Nanobody variants against the (S)-ureidoglycine aminohydrolase cupin domain-containing protein from Mycobacteriales

Target sequence: MTSTHPQPAPHQDSVVVPDVTLDHKALPDELVVDGSPTTAHQALSSLSGLTIGVWEHTQGTSRDVEADEVFFVVDGQGTLEFEDDSPAVDLRPGTLVRLHAGQRTVWTVRETLRKIYIS

Starting nanobody, numbered sequentially along the chain: QLQLVESGGGLVQAGGSLRLSCTASGRTNSMGWFRQGPGKEREFVALIRGSDGFTYYADSVKGRFTISRDNAKNTLYLQMNSLKSEDTAVYYCAANEEPHSHSLQYDYWGKGTRVTVSS

Structure prediction before any mutation:
């Protein structure tokens, strides 16, 4: 029996995250609040059933409905707002956030934001 | 590369019901439905996440629409009840192959199936 199953994530054991080249796409119009932001993502690795990836958002404002996730900002600047009364989060290198499934968010990005995510 | 084919659209009277199907050519993780009405931007309708079965609905369809999936058939469903003229749209199936941190961003899209709600 040969095992040829595709793997769910890239096989790199180490990655310099700022050096990863990402292919950006425009956001669907219904997700754009302001500007013309683009996003990109790439799975980097997996661990115990979780995907570890990188995500990037250029200048502009967008909305989303979140999944269970932890993310860590590696570059950029912005503000993450929640539709409920939760306090807004300052997004800058070093910011770590736990997102819960179903949270409705607004991402205001002022300098292209790059994050590592685990989901 | 993953292909998605929608079916089940048609003409229906207001107050009626319709069930849409979307068959995927391979394994999927998260799947969702979007729609685009005449002269409107595409909008989110519902999603179902593969990792935990989480479902989420746009406010405009809560209580009337039900998303479900049959993993054995690689098929996503949207049961639409109590249809209104405002539900007239082309309905699109969307999916990701692997876990994705952004619930409303999808890599693969079907060509759509048209639903017209008369009166």
């Amino acid at each position: 029996m040969t095992s040829t199953h595709p793997q769910p994530a890239p096989h790199q054991d180490s990655v310099v995250v700022p050096d990863v080249t990402l292919d950006h796409k425009a956001l669907p119009d219904e997700l754009v609040v302001d500007g013309s932001p683009t996003t990109a993502h790439q799975a980097l690795s997996s661990l115990s059933g979780l995907t570890i990836g990188v995500w990037e958002h250029t200048q502009g404002t967008s909305r989303d409905v979140e999944a269970d996730e932890v993310f860590f900002v590696v570059d950029g600047q912005g503000t993450l707002e929640f539709e409920d009364d939760s306090p807004a989060v300052d997004l800058r290198p070093g910011t770590l956030v736990r997102l819960h499934a179903g949270q409705r968010t607004v991402w205001t990005v002022r300098e292209t934001l790059r994050k590592i995510y685990i989901s | 590369q993953l292909q998605l084919v929608e079916s089940g659209g048609g003409l229906v009277q207001a107050g009626g019901s319709l069930r849409l199907s979307c068959t995927a050519s391979g394994r999927t993780n998260s799947m969702g439905w979007f729609r685009q009405g005449p002269g409107k931007e595409r909008e989110f309708v519902a999603l179902i996440r593969g990792s935990d079965g989480f479902t989420y609905y746009a406010d405009s369809v809560k209580g009337r629409f039900t998303i479900s999936r049959d993993n054995a058939k690689n098929t996503l469903y949207l049961q639409m009840n109590s249809l209104k003229s405002e539900d007239t749209a082309v309905y699109y199936c969307a999916a990701n192959e692997e876990p994705h941190s952004h619930s409303l961003q999808y890599d693969y899209w079907g060509k759509g199936t048209r639903v017209t709600v008369s009166s």

Every structure here is a prediction, and every binding outcome is computed from those structures rather than measured.

1. The first variant has glycine in place of the binder's Ser103, whose hydroxyl hydrogen-bonds to the backbone of target Val65. Predicted affinity is about the same, so the starting design remains the running best. Gly103 makes a backbone hydrogen bond to target Asp64, which may offset the loss of the hydroxyl.

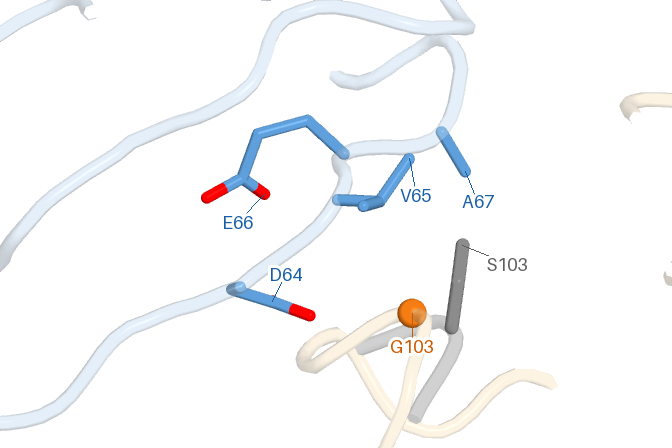
Glycine in place of Ser103, with the old residue gray, the new one orange and target residues Asp64 to Ala67 blue. In every panel, a dashed line is a polar contact in that particular model; only those that persist from model to model count as bonds in the text.

2. Isoleucine goes in place of His102, and arginine in place of Ser103. His102 rests against target Trp55 and Asp64 and hydrogen-bonds to the latter, while Ser103 bonds to the target's Val65 backbone. Predicted affinity is lower. The variant cannot be placed reliably on the target; lost hydrogen bonds or arginine's bulk could be responsible.

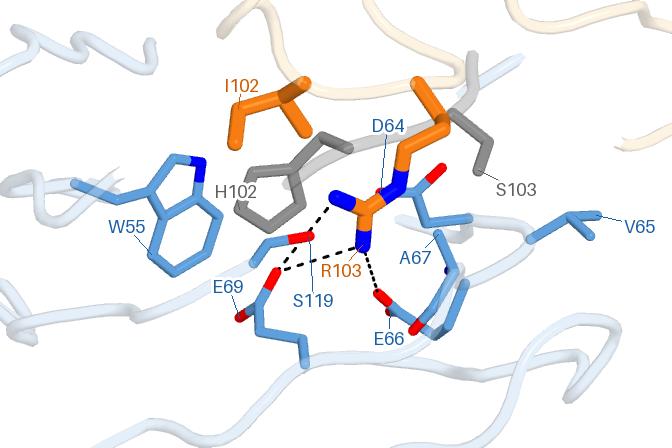
Isoleucine in place of His102 and arginine in place of Ser103, near target Trp55, Asp64 and Val65.

3. This variant has tryptophan in place of Tyr56 and methionine in place of Gln105. Tyr56 lies against target Val65 and Arg104, hydrogen-bonding to the arginine, and Gln105 touches target Leu27 and hydrogen-bonds to Thr39. The pair gives lower predicted affinity. Its binding geometry is uncertain, but neither replacement keeps the original polar group, which may matter.

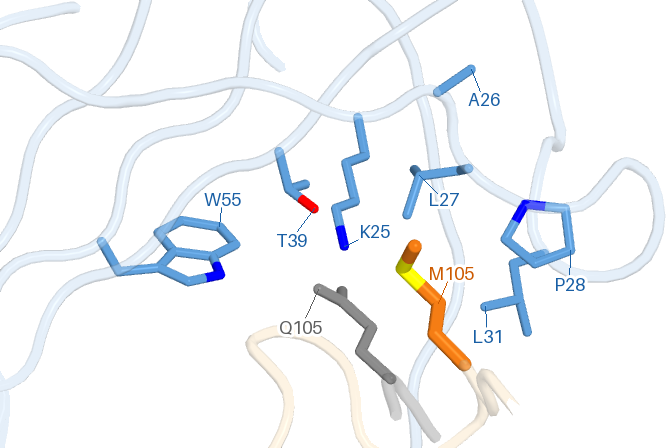
Methionine in place of Gln105, near target Leu27 and Thr39.

4. Valine in place of Gln105 comes with serine in place of Asp107. The glutamine contacts target Leu27 and Thr39, and the aspartate hydrogen-bonds to target His41. Predicted affinity is far lower, and no dependable pose emerges. Both new side chains are shorter and may fail to reach the old partners.

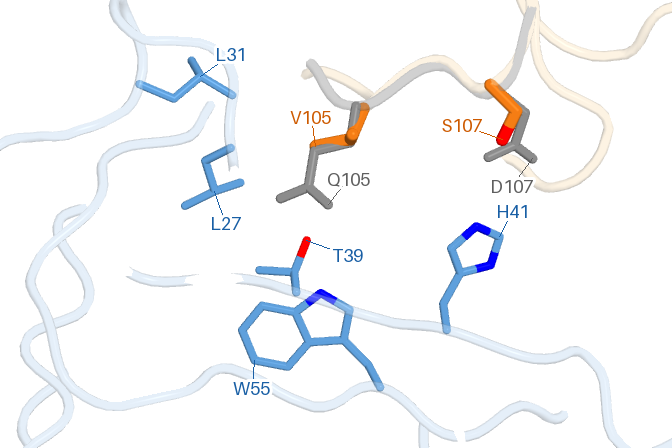
Valine in place of Gln105 and serine in place of Asp107, laid onto the earlier design's pose near target Leu27, Thr39 and His41.

5. Isoleucine goes in place of Arg49, which touches target Ala67, and serine in place of His102, which contacts target Trp55 and Asp64. Predicted affinity is higher, and this becomes the running best. Ile49 keeps the Ala67 contact, Ser102 hydrogen-bonds to Trp55, and binder Pro99 now reaches target Ser119. Binder Arg42 loses its salt bridge to target Glu30, and binder His100 its hydrogen bond to target His41. A nonpolar neighbor may suit Ala67, and a small polar one may fit better by Trp55, but neither change is tested alone.

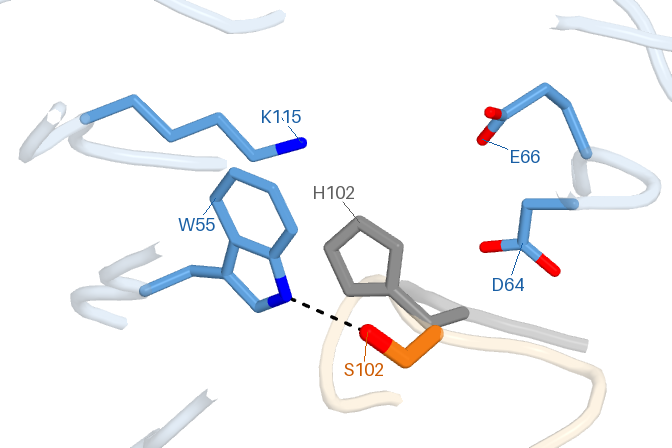
Serine in place of His102, near target Trp55 and Asp64.

6. The single change is isoleucine in place of Phe54, whose ring lies over target Ala101 and Gly102. Predicted affinity is essentially unchanged, and the running best keeps phenylalanine. Ile54 touches only Ala101, suggesting that the Gly102 contact adds little here.

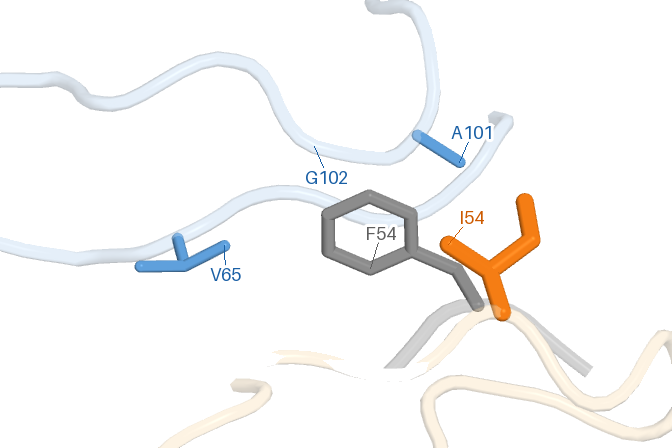
Isoleucine in place of Phe54, near target Ala101 and Gly102.

7. Arginine stands in place of Asp52, and phenylalanine in place of Ser103. Asp52 sits near the similarly charged target Asp68, while Ser103 now hydrogen-bonds to target Asp64 and Val65. The result is far lower predicted affinity, with no trustworthy pose. Arginine should in principle relieve the repulsion, so crowding by the ring at 103 is a plausible, unproven cause.

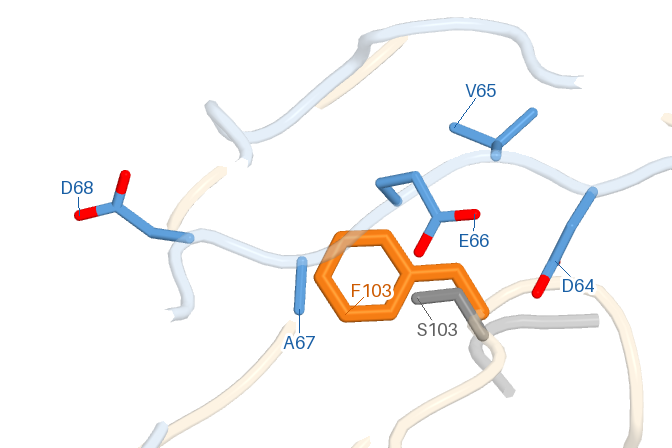
Phenylalanine in place of Ser103, beside target residues Asp64 to Asp68.

8. Glutamate goes in place of Ser101, which nestles against target Trp55 and Tyr117 and hydrogen-bonds to target Glu69 and Lys115. This change alone leaves predicted affinity far lower. The new contacts cannot be assigned with confidence, but glutamate is probably too long for the site and would bring negative charge toward Glu69.

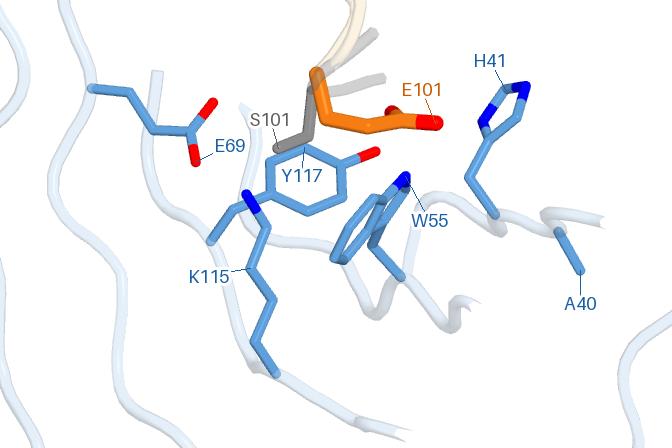
Glutamate in place of Ser101, among target Trp55, Glu69, Lys115 and Tyr117.

9. This variant has tyrosine in place of Phe54, which covers target Ala101 and Gly102, and valine in place of His100, which leans on target His41. Predicted affinity is higher, and both changes enter the running best. Each new residue keeps its predecessor's partners. Binder Ser102 loses its hydrogen bond to target Trp55, binder Ser103 loses its backbone bond to target Asp64, and binder Glu41 comes near the like charge of target Glu30. These contacts do not explain the gain.

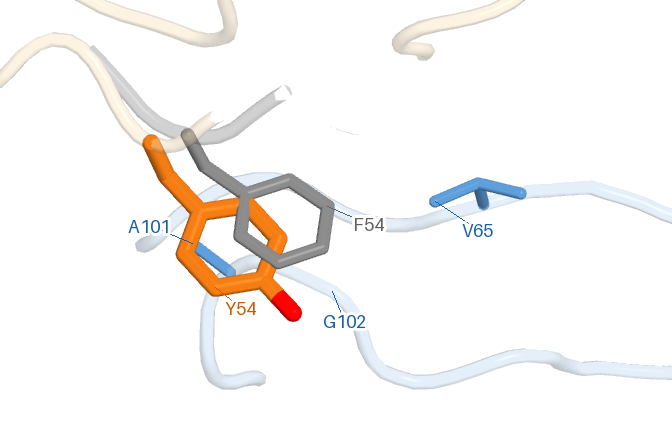
Tyrosine in place of Phe54, near target Ala101 and Gly102.

10. Histidine in place of Glu98 is paired with valine in place of Leu104. Glu98 only grazes target Ala43 and Thr51, whereas Leu104 sits against target Leu31, Asp64 and Val65. Predicted affinity comes out far lower, and the binder's placement is unresolved. Valine may be too short to fill leucine's space, though histidine could also contribute.

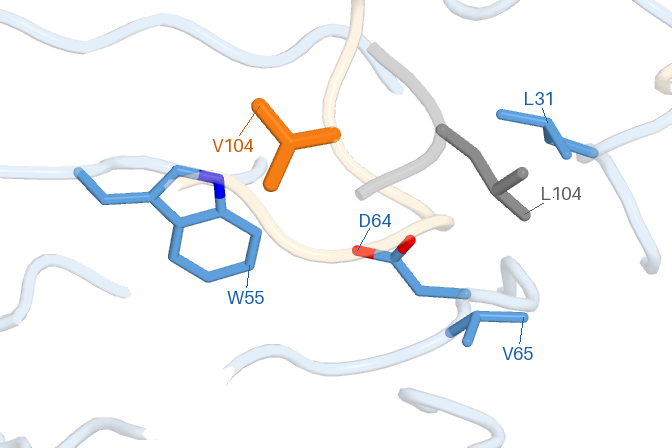
Valine in place of Leu104, laid onto the earlier design's pose near target Leu31, Asp64 and Val65.

11. Phenylalanine goes in place of Val100, which touches target His41, and valine in place of Ser103, which touches target Val65 and hydrogen-bonds to its backbone. Predicted affinity is far lower. Phe100 still meets His41, while Val103 presses against target Val65 and Ala67 without serine's hydrogen bonds. A branched side chain at 103 may hinder backbone pairing, although the larger residue at 100 cannot be ruled out.

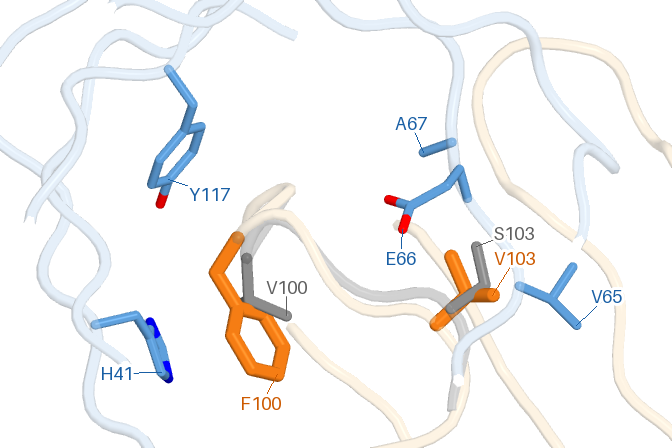
Phenylalanine in place of Val100 and valine in place of Ser103, near target His41, Val65 and Ala67.

12. Glycine in place of Ser103 is tried on the current running best, where the serine bonds to target Val65 through both hydroxyl and backbone. Predicted affinity is higher, making this the running best. Gly103 keeps the backbone pairing with Val65, and the backbones of binder Gly103 and Leu104 both gain hydrogen bonds to target Asp64. Glycine's flexibility probably lets the loop settle against this strand. The starting design already has the Leu104 bond, which may be why the same change is neutral in variant 1.

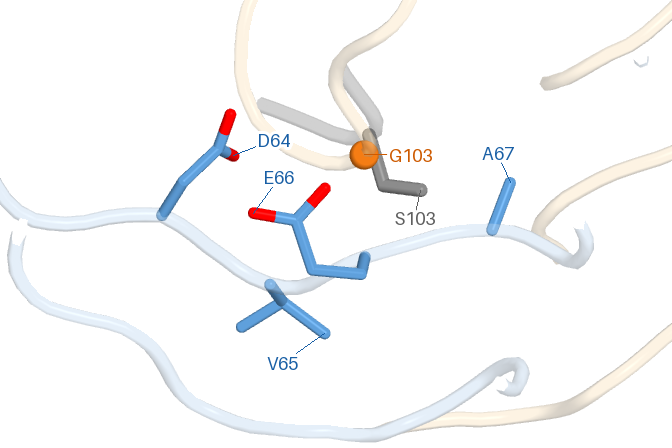
Glycine in place of Ser103, beside target Asp64 and Val65.

13. Leucine stands in place of Tyr56, and asparagine in place of Asp107. Tyr56 contacts target Val65 and Arg104, and Asp107 forms a salt bridge with target Lys25 and a hydrogen bond with target His41. Together they give far lower predicted affinity. Leu56 retains Val65 but loses Arg104, and neutral Asn107 retains the His41 bond but loses the salt bridge. Either loss could account for the drop.

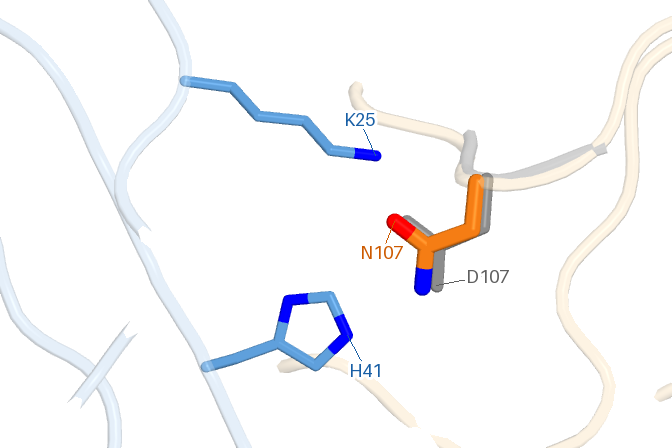
Asparagine in place of Asp107, near target Lys25 and His41.

14. Aspartate goes in place of Glu98, which lightly brushes target Ala43 and Thr51. Predicted affinity holds about level, so the running best keeps glutamate. Asp98 skims only Thr51; shortening a peripheral side chain while preserving its charge seems to matter little.

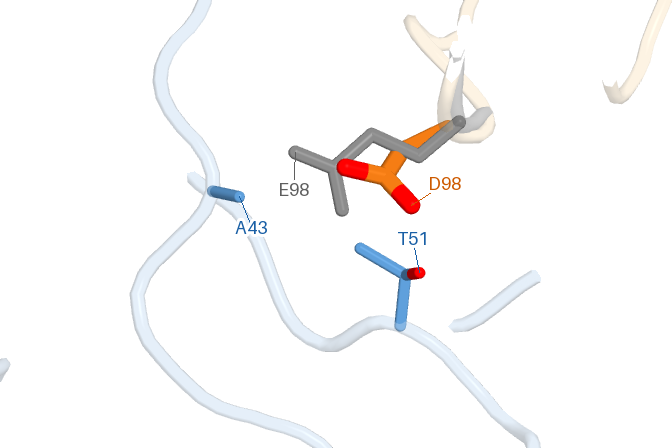
Aspartate in place of Glu98, near target Ala43 and Thr51.

15. This variant has leucine in place of Ile49, which touches target Val65 and Ala67, and isoleucine in place of Ser102, which now hydrogen-bonds to target Asp64. Predicted affinity is far lower. Leu49 contacts target Ala67 and Ala101, and binder Tyr54 loses its own contact with Ala101. Ile102 rests against target Trp55 and Asp64 with no hydrogen bond. Leucine may displace the tyrosine, and a nonpolar side chain probably suits the charged Asp64 poorly.

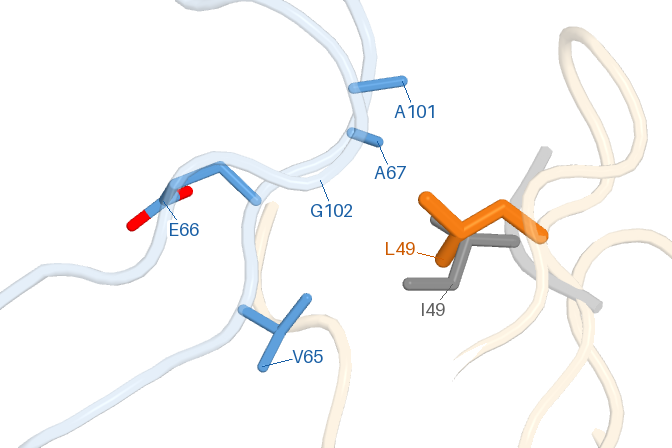
Leucine in place of Ile49, near target Val65, Ala67 and Ala101.

16. Alanine in place of Gly103 comes with threonine in place of Asp107. The glycine backbone bonds to target Asp64 and Val65, and the aspartate engages target Lys25 and His41. The variant's predicted affinity is far lower. Ala103 touches Val65 and still pairs with it, but binder residues 103 and 104 lose their bonds to Asp64, and Thr107 makes no lasting contact. Binder Ile49 also leaves Val65, and binder Glu41 moves away from target Asp29. The added methyl may shift the loop, compounding the loss of the carboxylate.

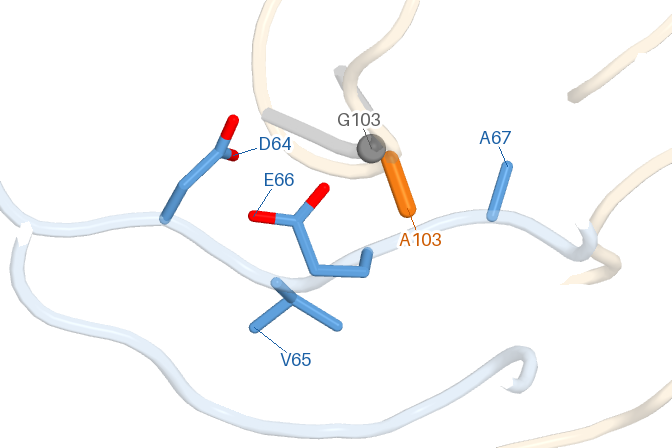
Alanine in place of Gly103, beside target Asp64 and Val65.

17. Tyrosine goes in place of Ser102, which hydrogen-bonds to target Asp64, and tryptophan in place of Gln105, which contacts target Leu27 and Thr39. Predicted affinity is far lower, and the running best stands. No reliable bound arrangement is found, perhaps because the large rings keep the loop from seating.

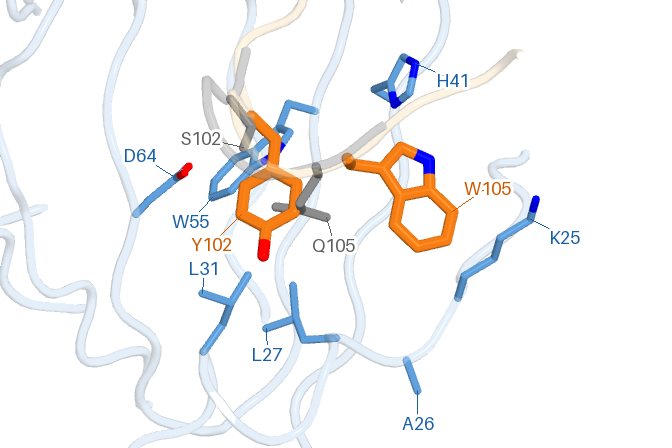
Tyrosine in place of Ser102 and tryptophan in place of Gln105, near target Leu27, Trp55 and Asp64.

The best design overall is variant 12, with far higher predicted affinity than the start and a confidently modelled interface. It carries Ile49, Tyr54, Val100, Ser102 and Gly103.

Final sequence: QLQLVESGGGLVQAGGSLRLSCTASGRTNSMGWFRQGPGKEREFVALIIGSDGYTYYADSVKGRFTISRDNAKNTLYLQMNSLKSEDTAVYYCAANEEPVSSGLQYDYWGKGTRVTVSS

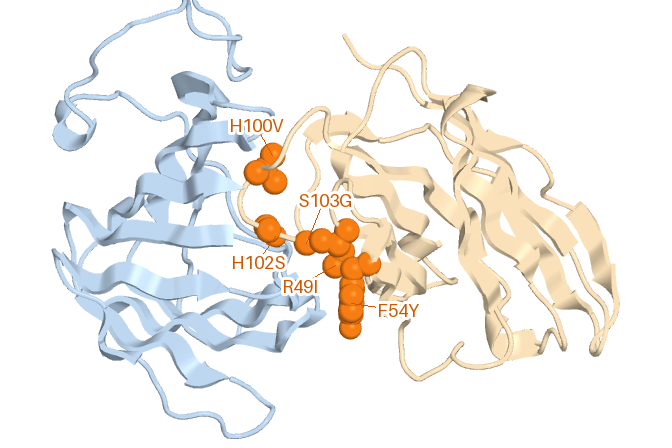
The final complex, with the target pale blue, the binder pale orange and side chains that differ from the start as orange spheres.

The predictions favor a binder whose loop from 99 to 107 carries most of the interface, with small residues at its center. Ser101 supplies a hydroxyl for target Glu69 and Lys115, Ser102 does so for target Asp64, and Gly103 lays its backbone along target Asp64 and Val65. Around them, nonpolar Pro99, Val100 and Leu104 meet target Thr51, His41 and Leu31, respectively. Position 105 appears to need glutamine's reach and polarity for target Thr39, and position 107 a carboxylate for target Lys25 and His41.

Outside that loop, the predictions favor isoleucine at 49, against target Val65 and Ala67, and tyrosine at 56, against target Arg104. Position 54 tolerates aromatic or aliphatic side chains, and 98 accepts either acid.

The predictions argue against glutamate at 101, bulky or nonpolar side chains at 102 and 103, shorter ones at 104 and 105, and removing the charge at 107. Only the first of these rests on an isolated change; the others are inferred from pairs.